Designing a minibinder against a bacterial DUF5130 family protein

The site on this bacterial DUF5130 family protein poses a mixed chemical problem. An exposed strand edge offers backbone hydrogen bonds, while the neighboring helices present nonpolar side chains among charged ones. A binder has to cover the nonpolar surface without leaving buried polar groups unpaired.

Target sequence: MRPHCPQLERTTARRQGVLVETGEQPTLSGSERRDIERIVELAHEICGYEFAVYVGSLDNGRESAVAVHAGLQRPESAVLVAIDALARSIDIVTGERVHRTLTDRACEFALLTLRSSLQADQWVAGIRDCVMLLAEQARAPRTLHLDEPA

Starting binder sequence: NEELSEEELRALFRREAARAAARIKNPEEARRHFESLERRFMRFIENGGLRDMEVSTEGGRRTLSTRWSDPQ

The two are predicted to dock like this:
Amino acid sequence: MRPHCPQLERTTARRQGVLVETGEQPTLSGSERRDIERIVELAHEICGYEFAVYVGSLDNGRESAVAVHAGLQRPESAVLVAIDALARSIDIVTGERVHRTLTDRACEFALLTLRSSLQADQWVAGIRDCVMLLAEQARAPRTLHLDEPA
Amino acid sequence: NEELSEEELRALFRREAARAAARIKNPEEARRHFESLERRFMRFIENGGLRDMEVSTEGGRRTLSTRWSDPQ
């Protein structure tokens, strides 16, 4: 009867990206949610940062998006794309360590790409393009050797 | 220096629009998708869309924010 084992500090928590959708009337279909979850996982594989997509209420706007980001497992290494369909707002929140490879310029372009797609009611394509652009721009140069022998 | 010029934004958007279109297997559909995205971005630039972005920094965290327009 112990679904969670507290002695594992490194954690059994999933490090995969997270799609969070709240509200009475979901914006995304089950198939669309699955597609986005796969893209979020791929983004993590590309750059090592955690990605999350939140679709739901952001009652206090940017402050709500920051609160969602702060609740992620490793917020300093996390990227959140937060969308409030009713307010028609988008926020991209990046943690402190993410800034080392992901510039404001890249985030601006990702935001513009997503904004344009949402204007056209193309949610999945817009989110995919946004997340993939961020992941590619956040990828660290291979100038640092990974722990692999040459 | 950290701001993107209009030309840089156009180049960046075209690259990402091409990447998005490349995920579409049908070449005709892919081309139409690319052209649709490019057209929307050009209208966005012409209408001063970059002015609707806000940037904030708190405790090492950066937030970039915007909104999209109501449908007419």

The 72-residue binder laid two helices against the target's helical face and paired its second strand with the exposed edge. All structures and binding outcomes here were predicted, not measured. Each trial mutated the best design so far, called the incumbent, and was judged against it.

1. Leucine in place of Arg61 left predicted binding about the same, and the starting design remained the incumbent. On the second strand, arginine had touched target Val66 and Val93 and hydrogen-bonded to His69. Leucine kept only the Val93 contact, suggesting that the others were dispensable or offset by new contacts elsewhere.

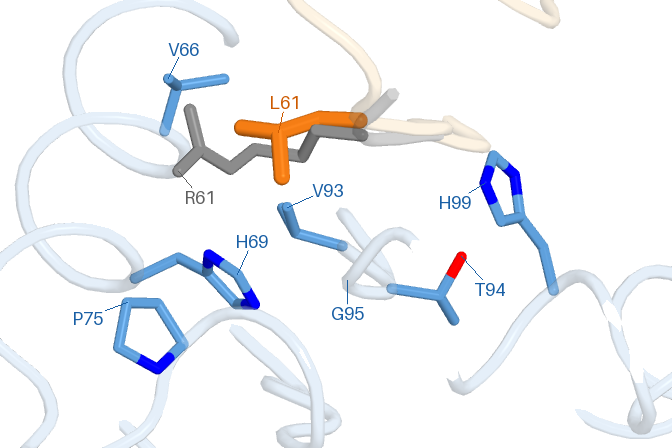
Leucine (orange) in place of Arg61 (gray), with target residues in blue, including Val66, His69 and Val93. Throughout, dashed lines are the polar contacts of just the one model drawn; the discussion ignores those that don't recur across predictions.

2. With lysine in place of Gly60 and aspartate in place of Arg62, predicted binding was weaker. The variant could not be placed reliably. Binder Arg62 had formed a salt bridge with target Asp104, which aspartate might repel, but the loop mutation beside target His99 could also have contributed.

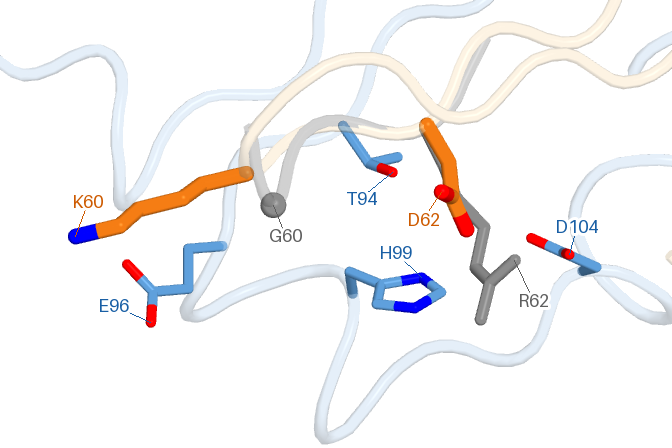
Lysine in place of Gly60 and aspartate in place of Arg62, near target His99 and Asp104.

3. Glutamate in place of Gly49 brought a predicted gain and was carried forward. This loop glycine had hydrogen-bonded to target Arg115 through its backbone. Glutamate formed a salt bridge with that arginine and lay against target Leu112, apparently suiting a spot where charge adjoins nonpolar surface.

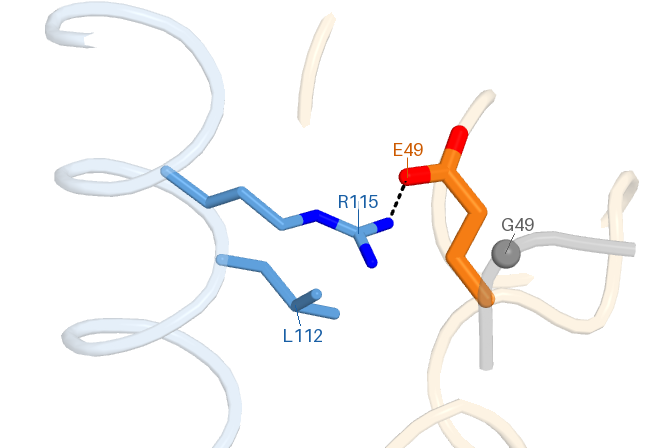
Glutamate in place of Gly49, beside target Leu112 and Arg115.

4. Histidine in place of Arg15 made no appreciable difference to the prediction and was not kept. Neither side chain at this first-helix position held a steady contact with the target, which probably explains the tolerance.

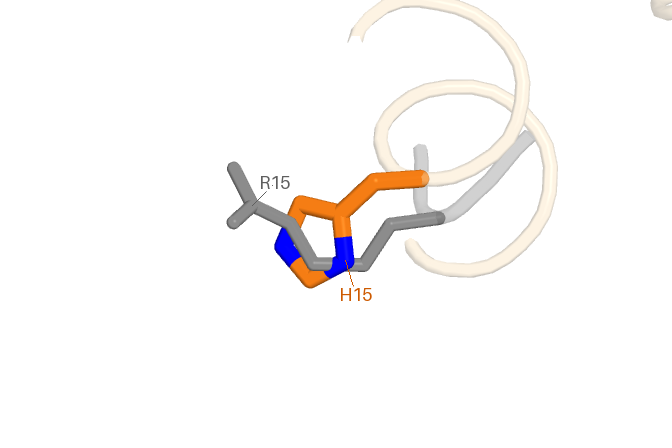
Histidine in place of Arg15, with the old binder overlaid on the new pose and no target residue close enough to draw.

5. Arginine in place of Met53 came out behind in the prediction. The loop methionine had rested on target Glu108, Leu111 and Leu112. Arginine gained a salt bridge to Glu108 but lost Leu112, suggesting that nonpolar coverage was worth more here than an added charge pair.

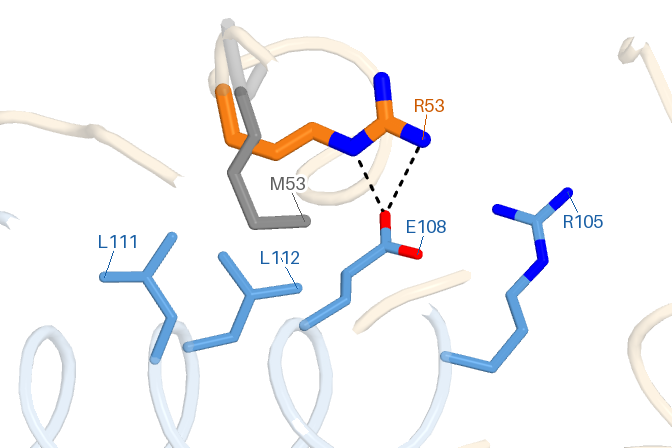
Arginine in place of Met53, near target Glu108, Leu111 and Leu112.

6. Leucine in place of Phe44 and glutamine in place of Ser65 caused a large predicted loss, leaving no dependable model of the complex. From the second helix, phenylalanine had covered target Leu112, Thr113 and Ser116, while the strand serine had hydrogen-bonded to target Asp91. Disturbing either could have been responsible.

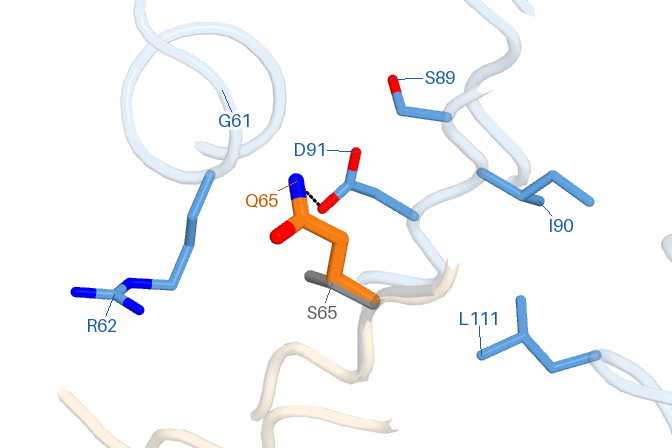
Glutamine in place of Ser65, near target Ser89, Ile90 and Asp91.

7. Valine in place of Arg61 drew level with the incumbent in the prediction and was set aside. It retained contact with target Val66 and Val93 but gave up His69. As with leucine, a nonpolar side chain seemed sufficient at this strand position.

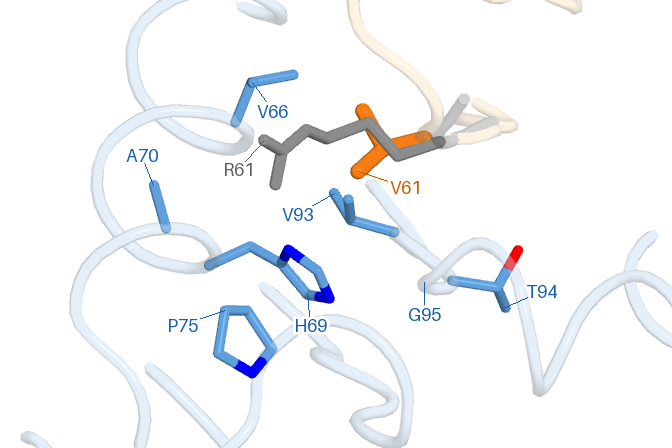
Valine in place of Arg61, near target Val66, His69 and Val93.

8. With methionine in place of Phe41 and glutamate in place of Ser56, the binder was predicted to bind far more tightly and became the incumbent. In the second helix, methionine settled against target Phe109, which phenylalanine had only grazed. On the first strand, glutamate kept serine's contact with target Arg62. A flexible nonpolar chain and a complementary charge could each have helped, but neither was tested alone.

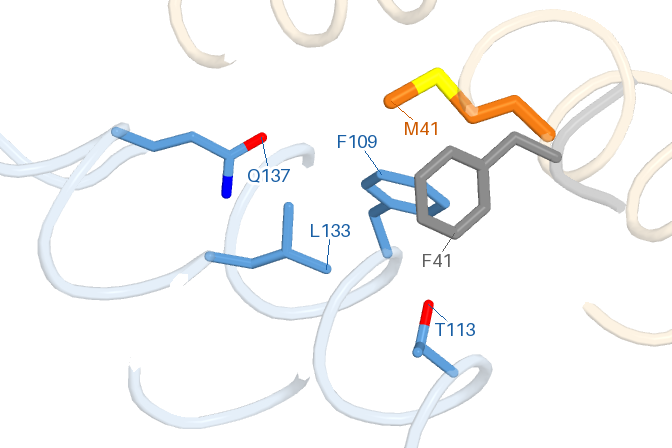
Methionine in place of Phe41, near target Phe109, Thr113 and Leu133.

9. Aspartate in place of Glu54 and isoleucine in place of Glu56 weakened predicted binding. Both first-strand positions still met target Arg62, and aspartate preserved the salt bridge. Reduced negative charge beside that arginine may have mattered, as may the backbone hydrogen bond lost between binder Arg67 and target Arg115.

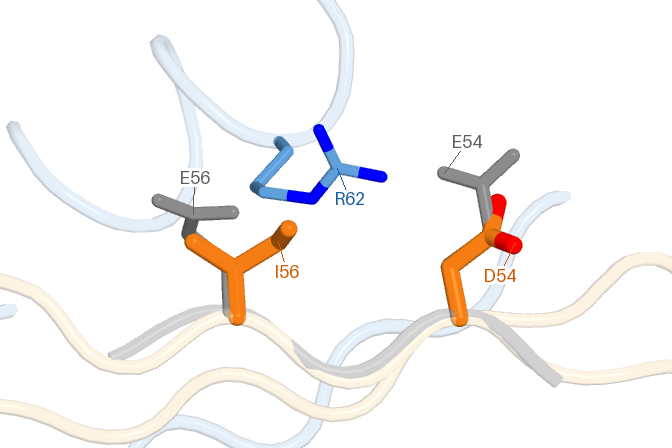
Aspartate in place of Glu54 and isoleucine in place of Glu56, beside target Arg62.

10. Histidine in place of Glu16, combined with glutamine in place of Trp68, came out far behind in the prediction, and the binding geometry became uncertain. The first-helix glutamate had hydrogen-bonded to target Thr103. The loop tryptophan had nestled among target Ile83, Ile90, Leu118 and Trp123, a nonpolar pocket that glutamine would probably fill poorly. The two effects could not be separated.

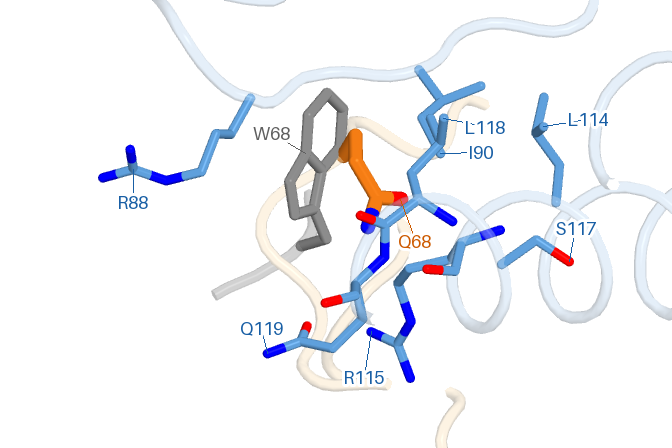
Glutamine in place of Trp68, overlaid on the earlier design's pose near target Ile90, Arg115 and Leu118.

11. Tyrosine in place of Arg23 made predicted binding much weaker. This first-helix arginine had formed a salt bridge with target Glu136, which the neutral ring scarcely reached. Binder Glu16 and Leu37 also lost contacts, so the charge pair may have helped position both helices.

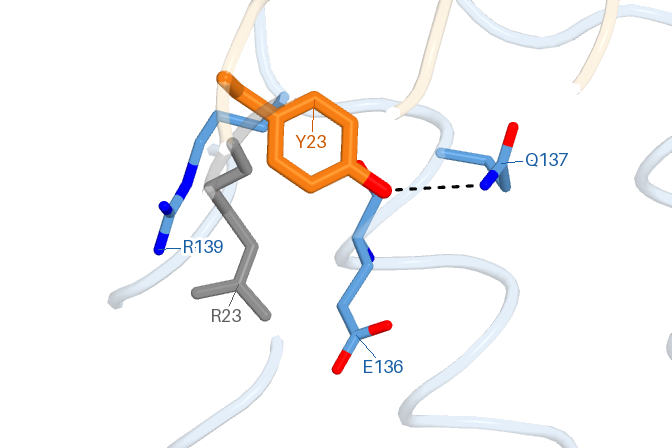
Tyrosine in place of Arg23, near target Glu136, Gln137 and Arg139, with the old binder overlaid on the new pose.

12. With glycine in place of Phe13, the modelled interface improved, giving a new incumbent. The first-helix ring had leaned on target Arg105 and Phe109, whereas glycine hardly touched Phe109. Meanwhile, binder Leu12, Glu16 and Arg23 gained contacts with target Phe109, Gln137 and Ile46, respectively, and some others disappeared. Removing bulk may have let the helix resettle, though glycine's own contacts did not explain the gain.

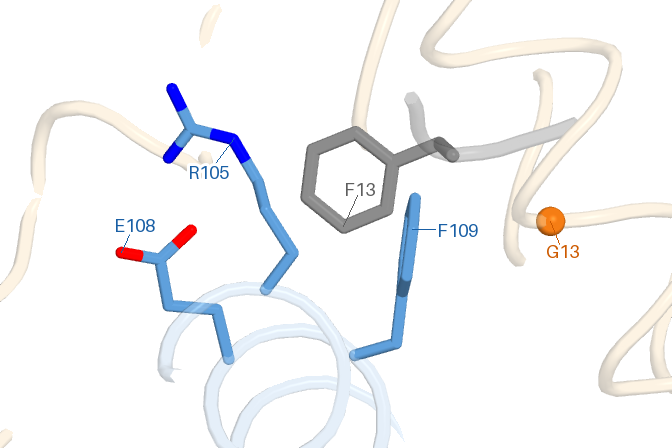
Glycine in place of Phe13, near target Arg105, Glu108 and Phe109.

13. Glutamate in place of Arg67 and tyrosine in place of Asp70 produced a large predicted loss. Strand position 67 lost its contact with target Arg88 and its hydrogen bond to the Ala87 backbone. In the following loop, tyrosine touched Arg88 but could not replace aspartate's salt bridge. Either mutation might have loosened this end of the interface.

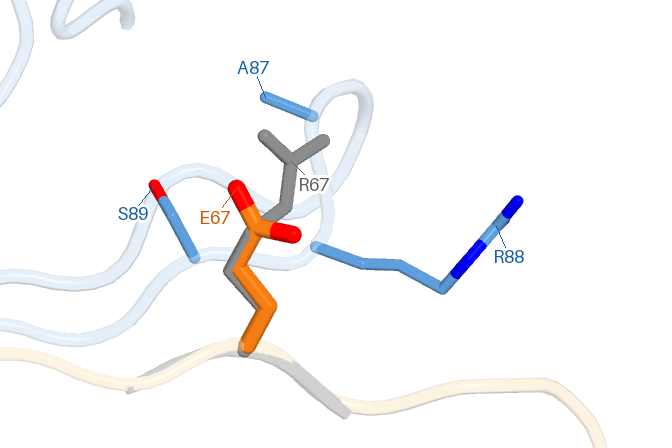
Glutamate in place of Arg67, beside target Ala87, Arg88 and Ser89.

14. With valine in place of Leu37 and isoleucine in place of Gly60, the binder was predicted to bind far more weakly. No trustworthy pose emerged. Shortening the second-helix leucine may have cost its contact with target Leu133, or the loop may have needed glycine's backbone freedom.

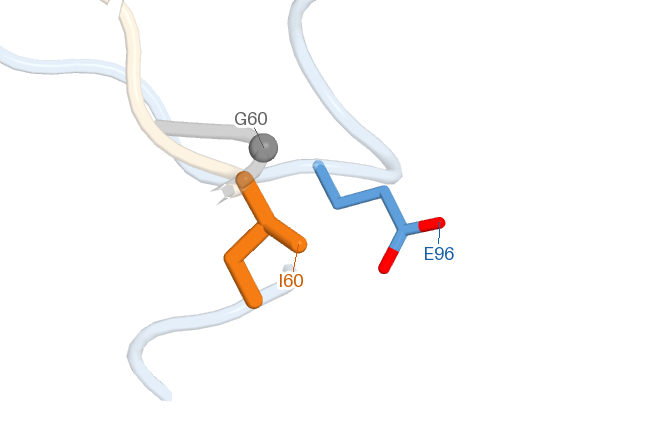
Isoleucine in place of Gly60, near target Glu96.

15. Methionine in place of Glu16 came out ahead in the prediction and was retained. From the first helix, it kept glutamate's contacts with target Ala106 and Gln137 and added Phe109 and Leu133. An uncharged, flexible chain probably suited this largely nonpolar patch better than a carboxylate, which is costly to remove from water.

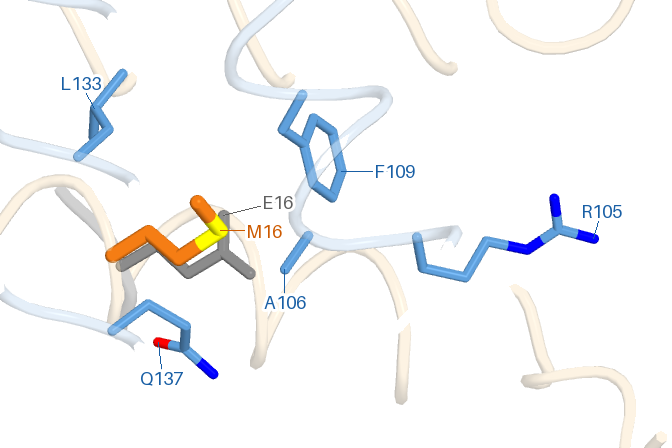
Methionine in place of Glu16, near target Ala106, Phe109, Leu133 and Gln137.

16. Phenylalanine in place of Thr63 left predicted binding essentially unchanged, and the incumbent stood. On the second strand, the ring stayed against target Arg62 and exchanged Val93 for Ala65 and Asp91. That arginine's salt bridge moved from binder Glu54 to Glu58, so gains and losses may have balanced.

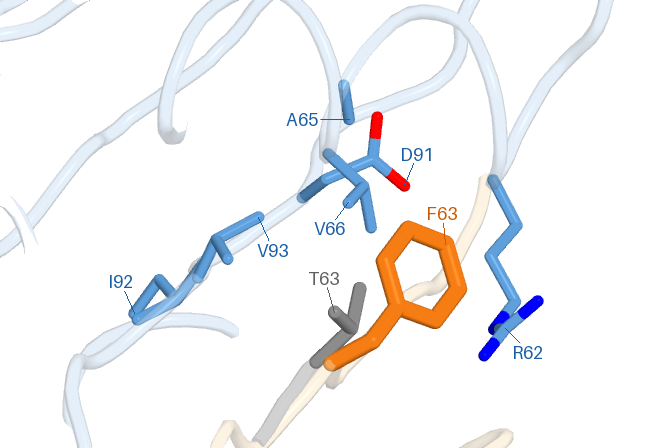
Phenylalanine in place of Thr63, near target Arg62, Ala65, Asp91 and Val93.

17. Lysine in place of Arg40 was about neutral in the prediction and was not adopted. The second-helix arginine had hydrogen-bonded to target Ser116 and Ser117 and paired with Asp129, whereas lysine made only glancing contact. The contacts did not explain why this cost so little.

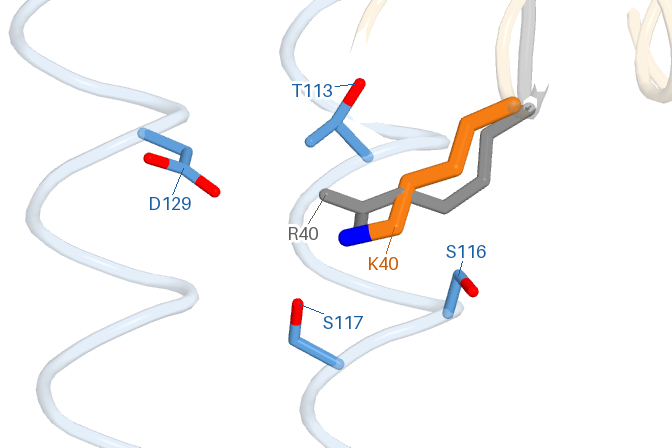
Lysine in place of Arg40, near target Ser116, Ser117 and Asp129.

18. With lysine in place of Arg67, predicted binding held roughly steady, and the incumbent stayed. Lysine lost the hydrogen bonds to target Ala87 and Arg115 but still lay along Arg88 and Ser89. A long, positively charged side chain appeared adequate at this end of the strand.

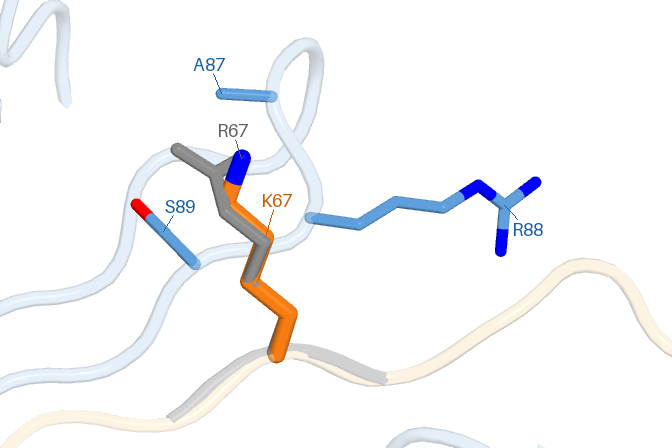
Lysine in place of Arg67, beside target Ala87, Arg88 and Ser89.

The best design came from trial 15 and carried Gly13, Met16, Met41, Glu49 and Glu56. It was predicted to bind far more tightly than the start, with a confidently modelled interface.

Final binder sequence: NEELSEEELRALGRRMAARAAARIKNPEEARRHFESLERRMMRFIENGELRDMEVETEGGRRTLSTRWSDPQ

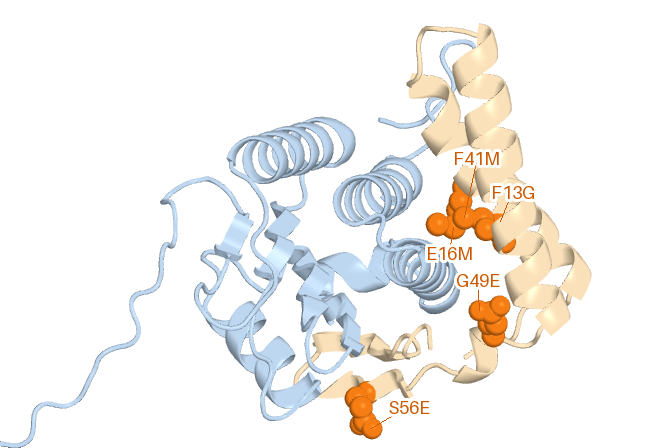
The whole final complex, with the target pale blue, the binder pale orange and side chains that differ from the start as orange spheres.

The predictions favored a binder whose strand residues Arg62, Leu64 and Thr66 paired through their backbones with target Thr94, Ile92 and Ile90, while a large aromatic, binder Trp68, filled the adjoining pocket. On the helical face, they favored flexible nonpolar chains against target Phe109 and Leu133, most clearly binder Met16 and possibly Met41, along with glycine over phenylalanine at position 13. Binder Phe44 and Met53 supplied nonpolar cover for target Leu112.

Around these patches, the favored design matched charges: binder Arg23 with target Glu136, and binder Glu49 with target Arg115. Paired mutations gave less certain support for acidic binder residues 54 and 56 near target Arg62, binder Asp70 near target Arg88, and binder Arg62 near target Asp104. Binder positions 15, 40, 61, 63 and 67 tolerated the single mutations tried. The predictions argued against trading Met53's nonpolar contact for a salt bridge or Arg23's charge for a ring and, more tentatively, against shrinking Leu37, Phe44 or Trp68 or adding bulk at Gly60.